The binding site on this STAS/SEC14 domain-containing protein from Robertkochia poses a problem of mixed chemistry. Its helices present leucine, isoleucine and phenylalanine side chains, bordered by lysines, an arginine and small polar groups. A minibinder must cover the oily surface without stranding its polar neighbors.

Target sequence: MIKRIVLDFGTLEFHGNVAIGIINEGIDLTQEQESEIFSFCQQQFGDENFAYISHRINSYSFNPFMHKEVANLQDGLQAYAVVAKTPAQRLSFAIEKLFFKKPCGFFLSMEDALEWSRQHLKTRSNIQAFRRSK

Starting binder, 85 residues: DEEDEDEEIEEILEEMLDFVDEFPEFSYEELKEIYREITELIPMLEKARDGEDGDDPIEDIPKNFDLDELYHIRHQVEMAMEAKQ

Here is the predicted structure of the unmutated complex.
Amino acid sequence: MIKRIVLDFGTLEFHGNVAIGIINEGIDLTQEQESEIFSFCQQQFGDENFAYISHRINSYSFNPFMHKEVANLQDGLQAYAVVAKTPAQRLSFAIEKLFFKKPCGFFLSMEDALEWSRQHLKTRSNIQAFRRSK
Amino acid sequence: DEEDEDEEIEEILEEMLDFVDEFPEFSYEELKEIYREITELIPMLEKARDGEDGDDPIEDIPKNFDLDELYHIRHQVEMAMEAKQ
């Protein structure tokens, strides 16, 4: 069963330990709205590691500097993927990479983004399990 | 460690430069958004380069980072926007 949360500015779906977000058309996403997204991720995953996928099917804007204040500070966030279609969105993602300290990637398909995200979650879990066994 | 970060950032700027030839195919609204993003980015990088405050708005940007490529990209975005008017 896929859990879905409808927000004033978008939707959030949980697929195992992957959260998929869609921001509504025309939104100028604020730091507070991004923080709300990750608050729901925190409620869903607790202390478990998770990945986030930004599925950019709508046109919206945000200041990529806010990743420094929000996404980068999420201890459980192990991978951040963007699913988008256009070269302009790819260029915007290149700009975003300047502000990101966590693994991030750009994908033309949700299938590839999910596979990439889940692989990063497996790798991180193995490292944590190894460290705990010491 | 800093040298690895410098190479990553230069690779990002080179990636951005690769899009300049595609700007004629971008819509005006796409170019406008890119222009806004780069315009907001530039003062953050200038402050980090110059060390104007005790806060590091972009912590991993080297102080001697050359912004000429970014100024060039913004100029090319502007030219492409003008071509569509």
């Amino acid at each position: 069963m896929i859990k879905r949360i409808v927000l004033d500015f978008g939707t959030l779906e949980f697929h195992g330990n992957v959260a998929i977000g869609i921001i509504n058309e025309g939104i100028d996403l604020t730091q507070e709205q991004e923080s709300e997204i990750f608050s729901f991720c925190q409620q869903q995953f607790g202390d478990e590691n998770f990945a986030y996928i930004s599925h950019r099917i709508n046109s919206y804007s945000f200041n990529p500097f806010m990743h420094k204040e929000v996404a980068n500070l999420q201890d459980g966030l192990q991978a951040y993927a963007v699913v988008a279609k256009t070269p302009a969105q790819r260029l915007s993602f290149a700009i975003e990479k300047l502000f990101f300290k966590k693994p991030c990637g750009f994908f033309l398909s949700m299938e590839d983004a999910l596979e990439w995200s889940r692989q990063h979650l497996k790798t991180r879990s193995n490292i944590q399990a190894f460290r705990r066994s010491k | 460690d800093e040298e690895d970060e410098d190479e990553e950032i230069e690779e990002i700027l080179e990636e951005m430069l690769d899009f300049v030839d595609e700007f004629p195919e971008f819509s005006y609204e796409e170019l406008k958004e890119i222009y806004r993003e780069i315009t907001e980015l530039i003062p953050m990088l200038e402050k980090a380069r110059d060390g104007e405050d005790g806060d590091d708005p972009i912590e991993d940007i080297p102080k001697n980072f050359d912004l000429d490529e970014l100024y060039h990209i913004r100029h090319q975005v502007e030219m492409a926007m003008e071509a569509k008017q």

All structures and outcomes here come from model predictions, and none from experiment. Each design is compared with the parent sequence, the best one so far, and all mutations are in the binder.

## Design 1: Ile12, Glu15, Glu33

This design has serine in place of Ile12, arginine in place of Glu15 and leucine in place of Glu33. In the parent, Ile12 rests on target Ala94, Lys97 and Leu98, Glu15 forms salt bridges with target Arg90 and Lys97, and Glu33 meets target Ser61.

Computed binding goes down sharply, and no reliable complex emerges. Lost hydrophobic cover and charge repulsion are both plausible causes.

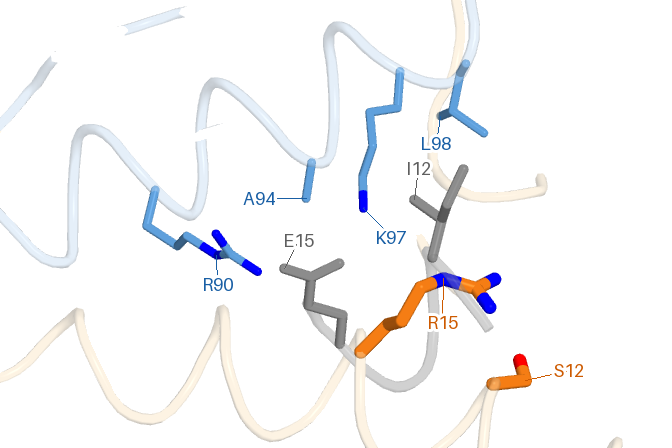
Ser12 and Arg15 overlaid on the parent's pose near target Arg90, Ala94, Lys97 and Leu98, with old side chains gray, new ones orange and target residues blue. In every panel, a dashed line is a polar contact in that particular model; the text counts only contacts that most of the models share.

## Design 2: Phe19, Phe26, Leu41

Tyrosine goes in place of Phe19, lysine in place of Phe26 and histidine in place of Leu41. Phe19 covers target Pro87, Arg90 and Leu91; Phe26 covers target Pro87 and Ala88; Leu41 meets target Leu98 and Phe99.

This is a much poorer predicted binder, with no trustworthy placement. Each mutation adds polarity at a largely nonpolar contact, so any could be responsible.

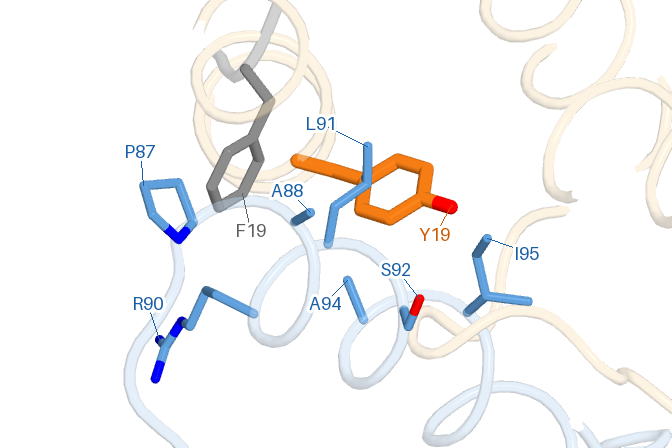
Tyr19 overlaid on the parent's pose near target Pro87, Arg90 and Leu91.

## Design 3: Ile12, Ile34, Met44

Here we have tyrosine in place of Ile12, aspartate in place of Ile34 and isoleucine in place of Met44. Ile12 lies against the target helix around Leu98, Ile34 against target Leu91 and Ser92, and Met44 against target Phe65 and Phe99.

The predicted effect is strongly negative, and the binder's position is uncertain. Crowding or a buried charge could explain it.

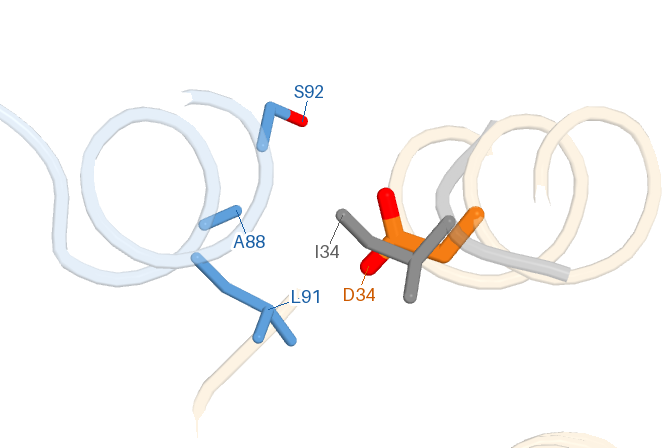
Asp34 overlaid on the parent's pose near target Ala88, Leu91 and Ser92.

## Design 4: Phe26

The only mutation is glutamine in place of Phe26, the loop residue covering target Pro87 and Ala88.

The design is far inferior by the score. Gln26 reaches only Pro87, the binder shifts, and its Phe23 leaves target Leu91. The aromatic ring probably anchors this end of the interface.

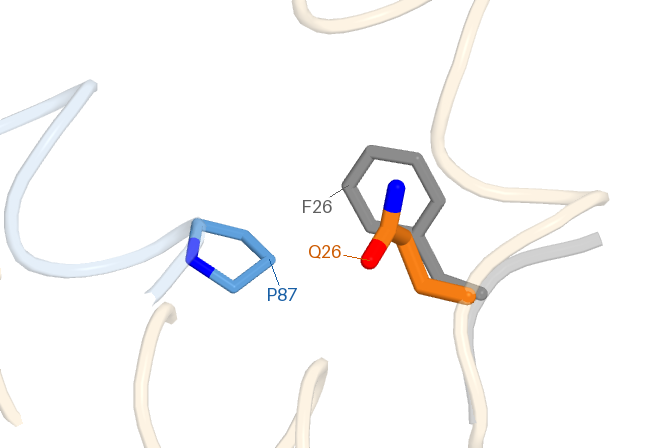
Gln26 near target Pro87, with the old binder overlaid on the new pose.

## Design 5: Phe26, Glu30, Glu59

This design puts glutamate in place of Phe26, and phenylalanine in place of both Glu30 and Glu59. Phe26 and Glu30 touch target Ala88, Phe26 also touches Pro87, and Glu59 pairs with target Lys68 and Lys101.

Computed binding falls steeply, leaving no dependable pose. Losing the Phe26 ring may suffice, as design 4 suggests.

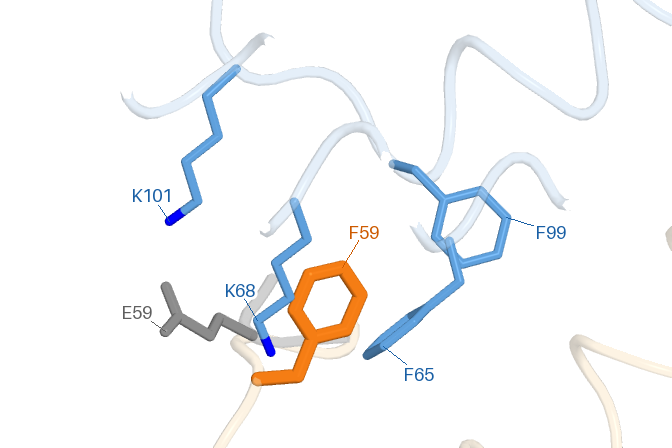
Phe59 overlaid on the parent's pose near target Phe65, Lys68, Phe99 and Lys101.

## Design 6: Glu40

Aspartate stands in place of Glu40, which only grazes target Asn63.

The predicted effect is about neutral, and the parent stays. Asp40 brushes target Phe65 instead. Shortening a peripheral side chain while keeping its charge apparently matters little.

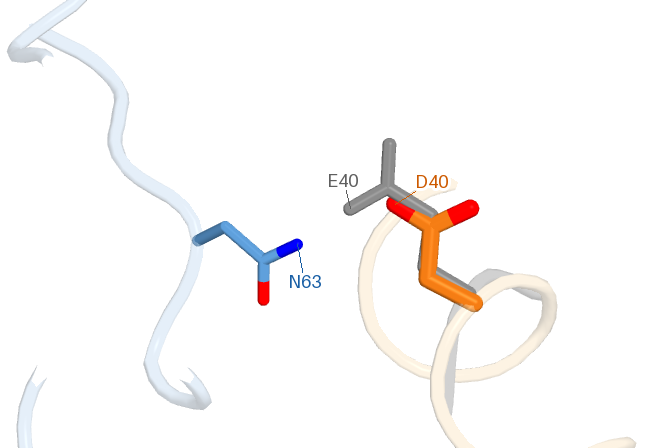
Asp40 near target Asn63.

## Design 7: Glu22, Glu37, Ile58

The mutations are valine in place of Glu22, asparagine in place of Glu37 and glutamate in place of Ile58. Glu22 skims target Pro87, Glu37 hydrogen-bonds to target Ser92, and Ile58 leans on target Phe99.

The result is a poorer predicted binder. Asn37 meets target Pro64 and Ile95 and bonds to the Ser92 backbone, but Val22 and Glu58 make no lasting contact. Uncovering Phe99 may outweigh the gains.

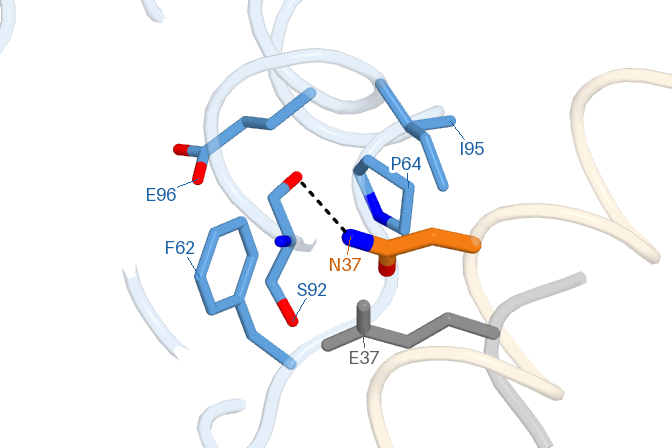
Asn37 near target Pro64, Ser92 and Ile95.

## Design 8: Glu59

Lysine in place of Glu59 reverses the charge that pairs with target Lys68 and Lys101.

Computed binding goes down. Lys59 finds no stable partner, the pose moves, and binder Met16 leaves target Leu91 and Ile95. The target's lysines likely favor an acid here.

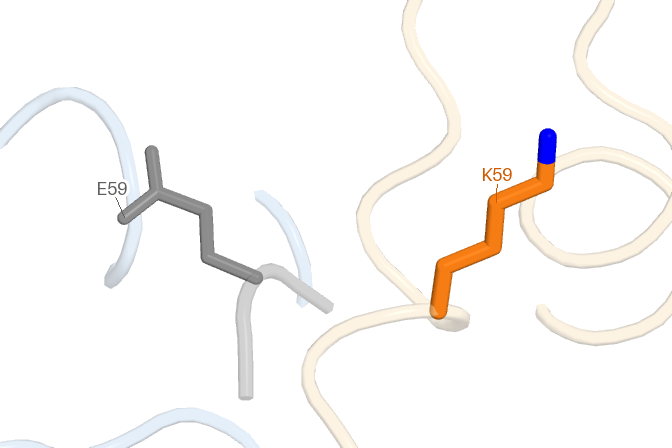
Lys59, with the old binder overlaid on the new pose and no target residue close enough to draw.

## Design 9: Glu37, Asp56, Asp60

This design has glutamine in place of Glu37, serine in place of Asp56 and glutamate in place of Asp60. Glu37 hydrogen-bonds to target Ser92, the Asp56 backbone bonds to target Lys68, and Asp60 pairs with target Lys101.

It is superior by the score and becomes the parent, carrying all three mutations forward. Gln37 keeps the Ser92 bond and adds contact with target Pro64, while Ser56 and Glu60 hold no persistent contact. A neutral amide may be easier to bury than a carboxylate, though no design tests it alone.

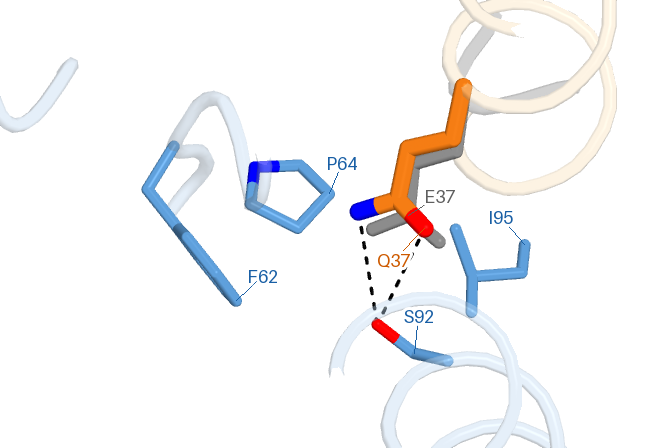
Gln37 near target Phe62, Pro64, Ser92 and Ile95.

## Design 10: Ile12, Phe26, Glu40

Next come leucine in place of Ile12, glutamate in place of Phe26 and aspartate in place of Glu40. Ile12 contacts target Ala94, Lys97 and Leu98, Phe26 covers target Pro87 and Ala88, and Glu40 grazes target Asn63 and Phe65.

The predicted effect is heavily negative. Leu12 misses Lys97. Glu26 keeps both neighbors and bonds to the Ala88 backbone, yet binder Phe23 leaves target Leu91, echoing design 4. The missing ring is again a suspect.

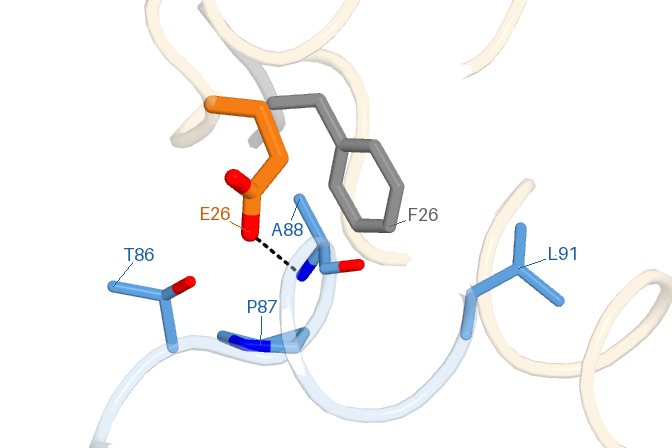
Glu26 near target Thr86, Pro87, Ala88 and Leu91.

## Design 11: Pro57

Glutamine goes in place of Pro57, which now nestles against target Phe65, Lys68 and Phe99, its backbone hydrogen-bonding to Lys68.

This is a far poorer predicted binder. Gln57 touches only Lys68, and binder Ile58 loses Phe99. Proline probably supplies both a nonpolar surface and a rigid loop shape.

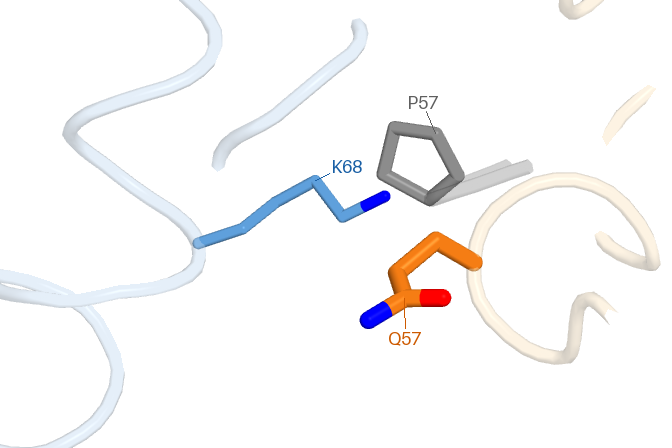
Gln57 near target Lys68, with the old binder overlaid on the new pose.

## Design 12: Glu5

The design has glutamine in place of Glu5, which forms a salt bridge with target Lys101 in the current parent.

Computed binding drops, and Gln5 makes no regular contact. The two side chains have similar shapes, so the charge is probably what counts.

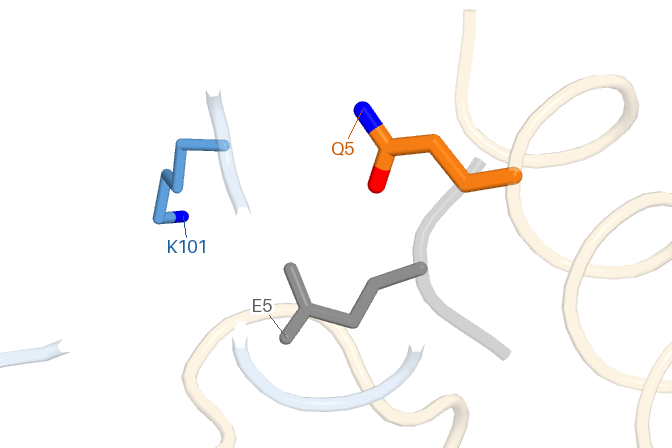
Gln5 and target Lys101.

## Design 13: Asp50

Alanine goes in place of Asp50, a second-helix residue with no sustained target contact.

The design is inferior by the score. Ala50 is also out of contact, but the bond from the binder's Pro57 backbone to target Lys68 disappears. Direct contacts do not explain this; the effect may pass through the loop.

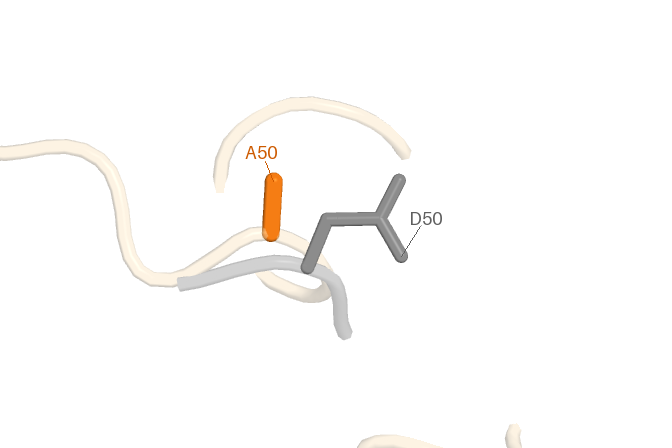
Ala50, with no target residue close enough to draw.

## Design 14: Glu5, Phe26, Arg36

Here lysine stands in place of Glu5, leucine in place of Phe26 and lysine in place of Arg36. Glu5 pairs with target Lys101, Phe26 covers target Pro87 and Ala88, and Arg36 hydrogen-bonds to target Asn63 and the Phe62 backbone.

Computed binding goes down a long way. Leu26 retains only Pro87, while Lys5 and Lys36 merely brush target Phe100 and Ser61, respectively. All three positions lose interactions, so the cost may be shared.

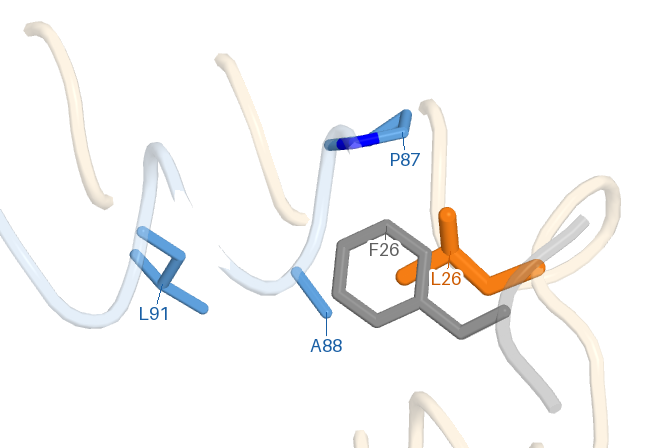
Leu26 near target Pro87, Ala88 and Leu91.

## Design 15: Glu5, Phe23, Pro57

This design has alanine in place of Glu5, tyrosine in place of Phe23 and alanine in place of Pro57. Glu5 pairs with target Lys101, Phe23 touches target Leu91, and Pro57 meets target Phe65, Lys68 and Phe99.

It is markedly inferior by the score. Tyr23 keeps its contact, but Ala5 has no steady partner, and Ala57 loses Phe65 and the backbone bond. Designs 11 and 12 point to positions 57 and 5 as likely contributors.

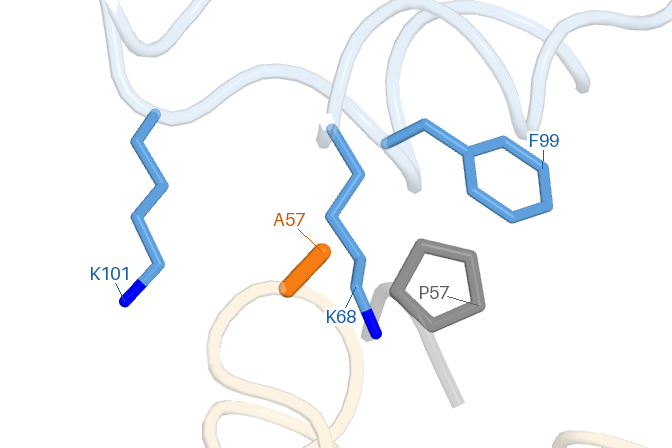
Ala57 near target Lys68, Phe99 and Lys101, with the old binder overlaid on the new pose.

## Design 16: Ile34

Asparagine goes in place of Ile34, which sits against target Leu91 and Ser92.

This is a better predicted binder, and it becomes the parent. Asn34 still touches Leu91 and hydrogen-bonds to the backbone of target Ala88, while binder Glu33 gains a bond to target Ser61. The amide likely satisfies a backbone group that isoleucine cannot. The aspartate of design 3 lacks its hydrogen-bond donor, although that comparison involves other mutations.

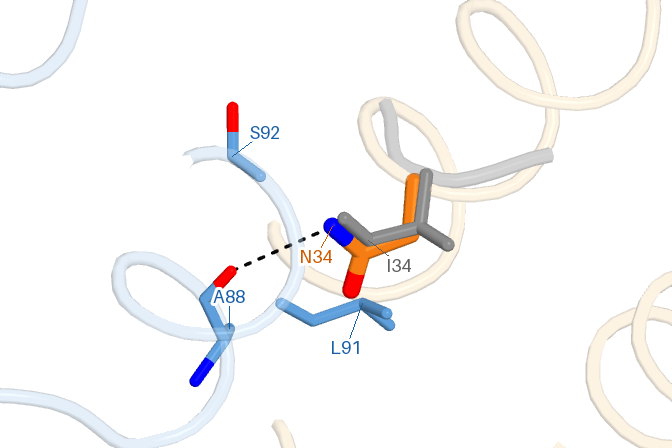
Asn34 near target Ala88, Leu91 and Ser92.

## Design 17: Phe19, Met44, Phe65

Leucine goes in place of Phe19, Met44 and the binder's own Phe65. Phe19 covers target Pro87, Arg90 and Leu91, Met44 spans target Phe65 and Phe99, and binder Phe65 has no consistent target contact.

The predicted effect is strongly negative. Leu19 loses Pro87, Leu44 loses Phe99, Leu65 remains out of contact, and Asn34 loses its bond to the target backbone. Leucine may lack the reach needed at positions 19 and 44.

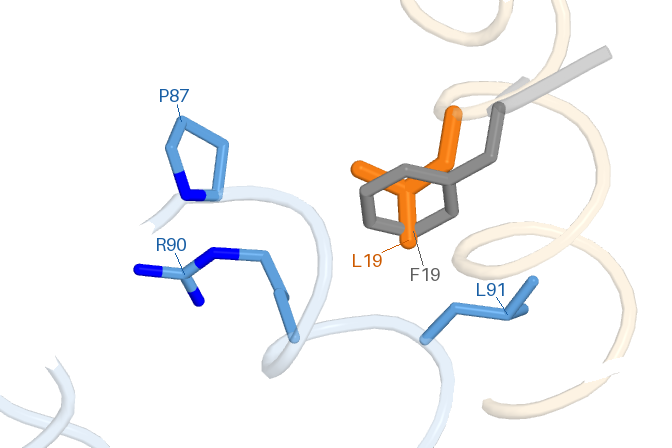
Leu19 near target Pro87, Arg90 and Leu91.

## Design 18: Met44

This design isolates leucine in place of Met44, the residue spanning target Phe65 and Phe99.

Computed binding goes down, though less than in design 17. Leu44 touches both rings, but binder Glu59 loses its salt bridge to target Lys101. Flexible methionine may fit the rings better, though the contacts leave this unsettled.

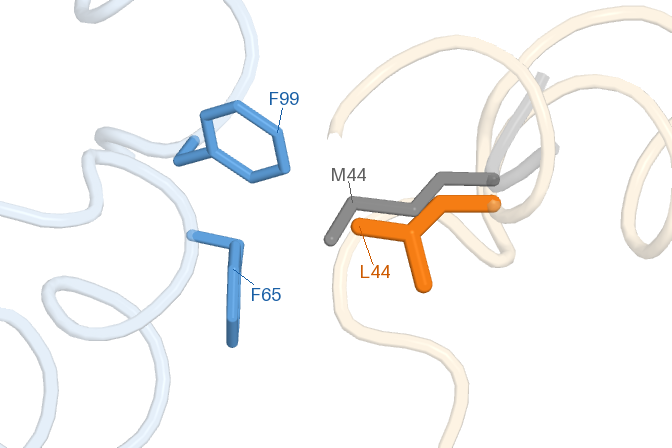
Leu44 near target Phe65 and Phe99.

## What this target wants

The best predicted binder is design 16, which differs from the start by Asn34, Gln37, Ser56 and Glu60. Its modelled interface is confident.

Final sequence: DEEDEDEEIEEILEEMLDFVDEFPEFSYEELKENYRQITELIPMLEKARDGEDGDSPIEEIPKNFDLDELYHIRHQVEMAMEAKQ

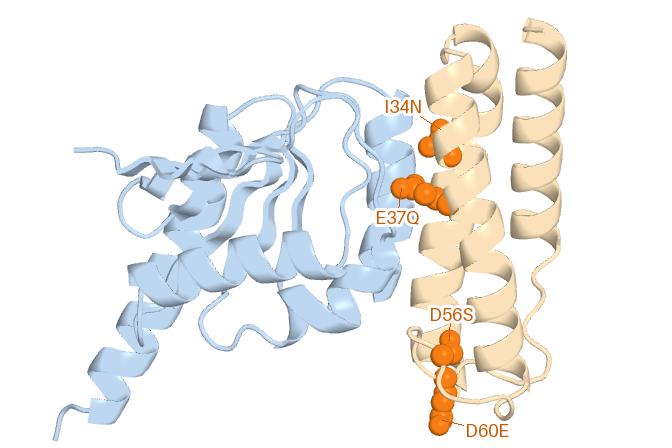
The whole final complex, with the target pale blue, the binder pale orange and side chains that differ from the start as orange spheres.

The predictions favor nonpolar cover from binder Ile9, Ile12, Met16, Phe19, Phe23 and Leu41 along the target surface from Pro87 to Phe99, though none of these is mutated alone. Single mutations support phenylalanine at binder position 26, over target Pro87 and Ala88, and methionine at 44 and proline at 57, against target Phe65 and Phe99.

Beside this surface, the predictions favor neutral amides: binder Asn34 toward the target's Ala88 backbone and, less certainly, Gln37 toward its Ser92. Binder Arg36 adds hydrogen bonds to target Phe62 and Asn63. Acids suit binder positions 5 and 59, near target Lys101, and probably 15, near target Lys97.

The predictions argue against removing or reversing those charges, giving up Phe26 or Pro57, and assuming that a residue without direct contacts, such as binder Asp50, is free to change.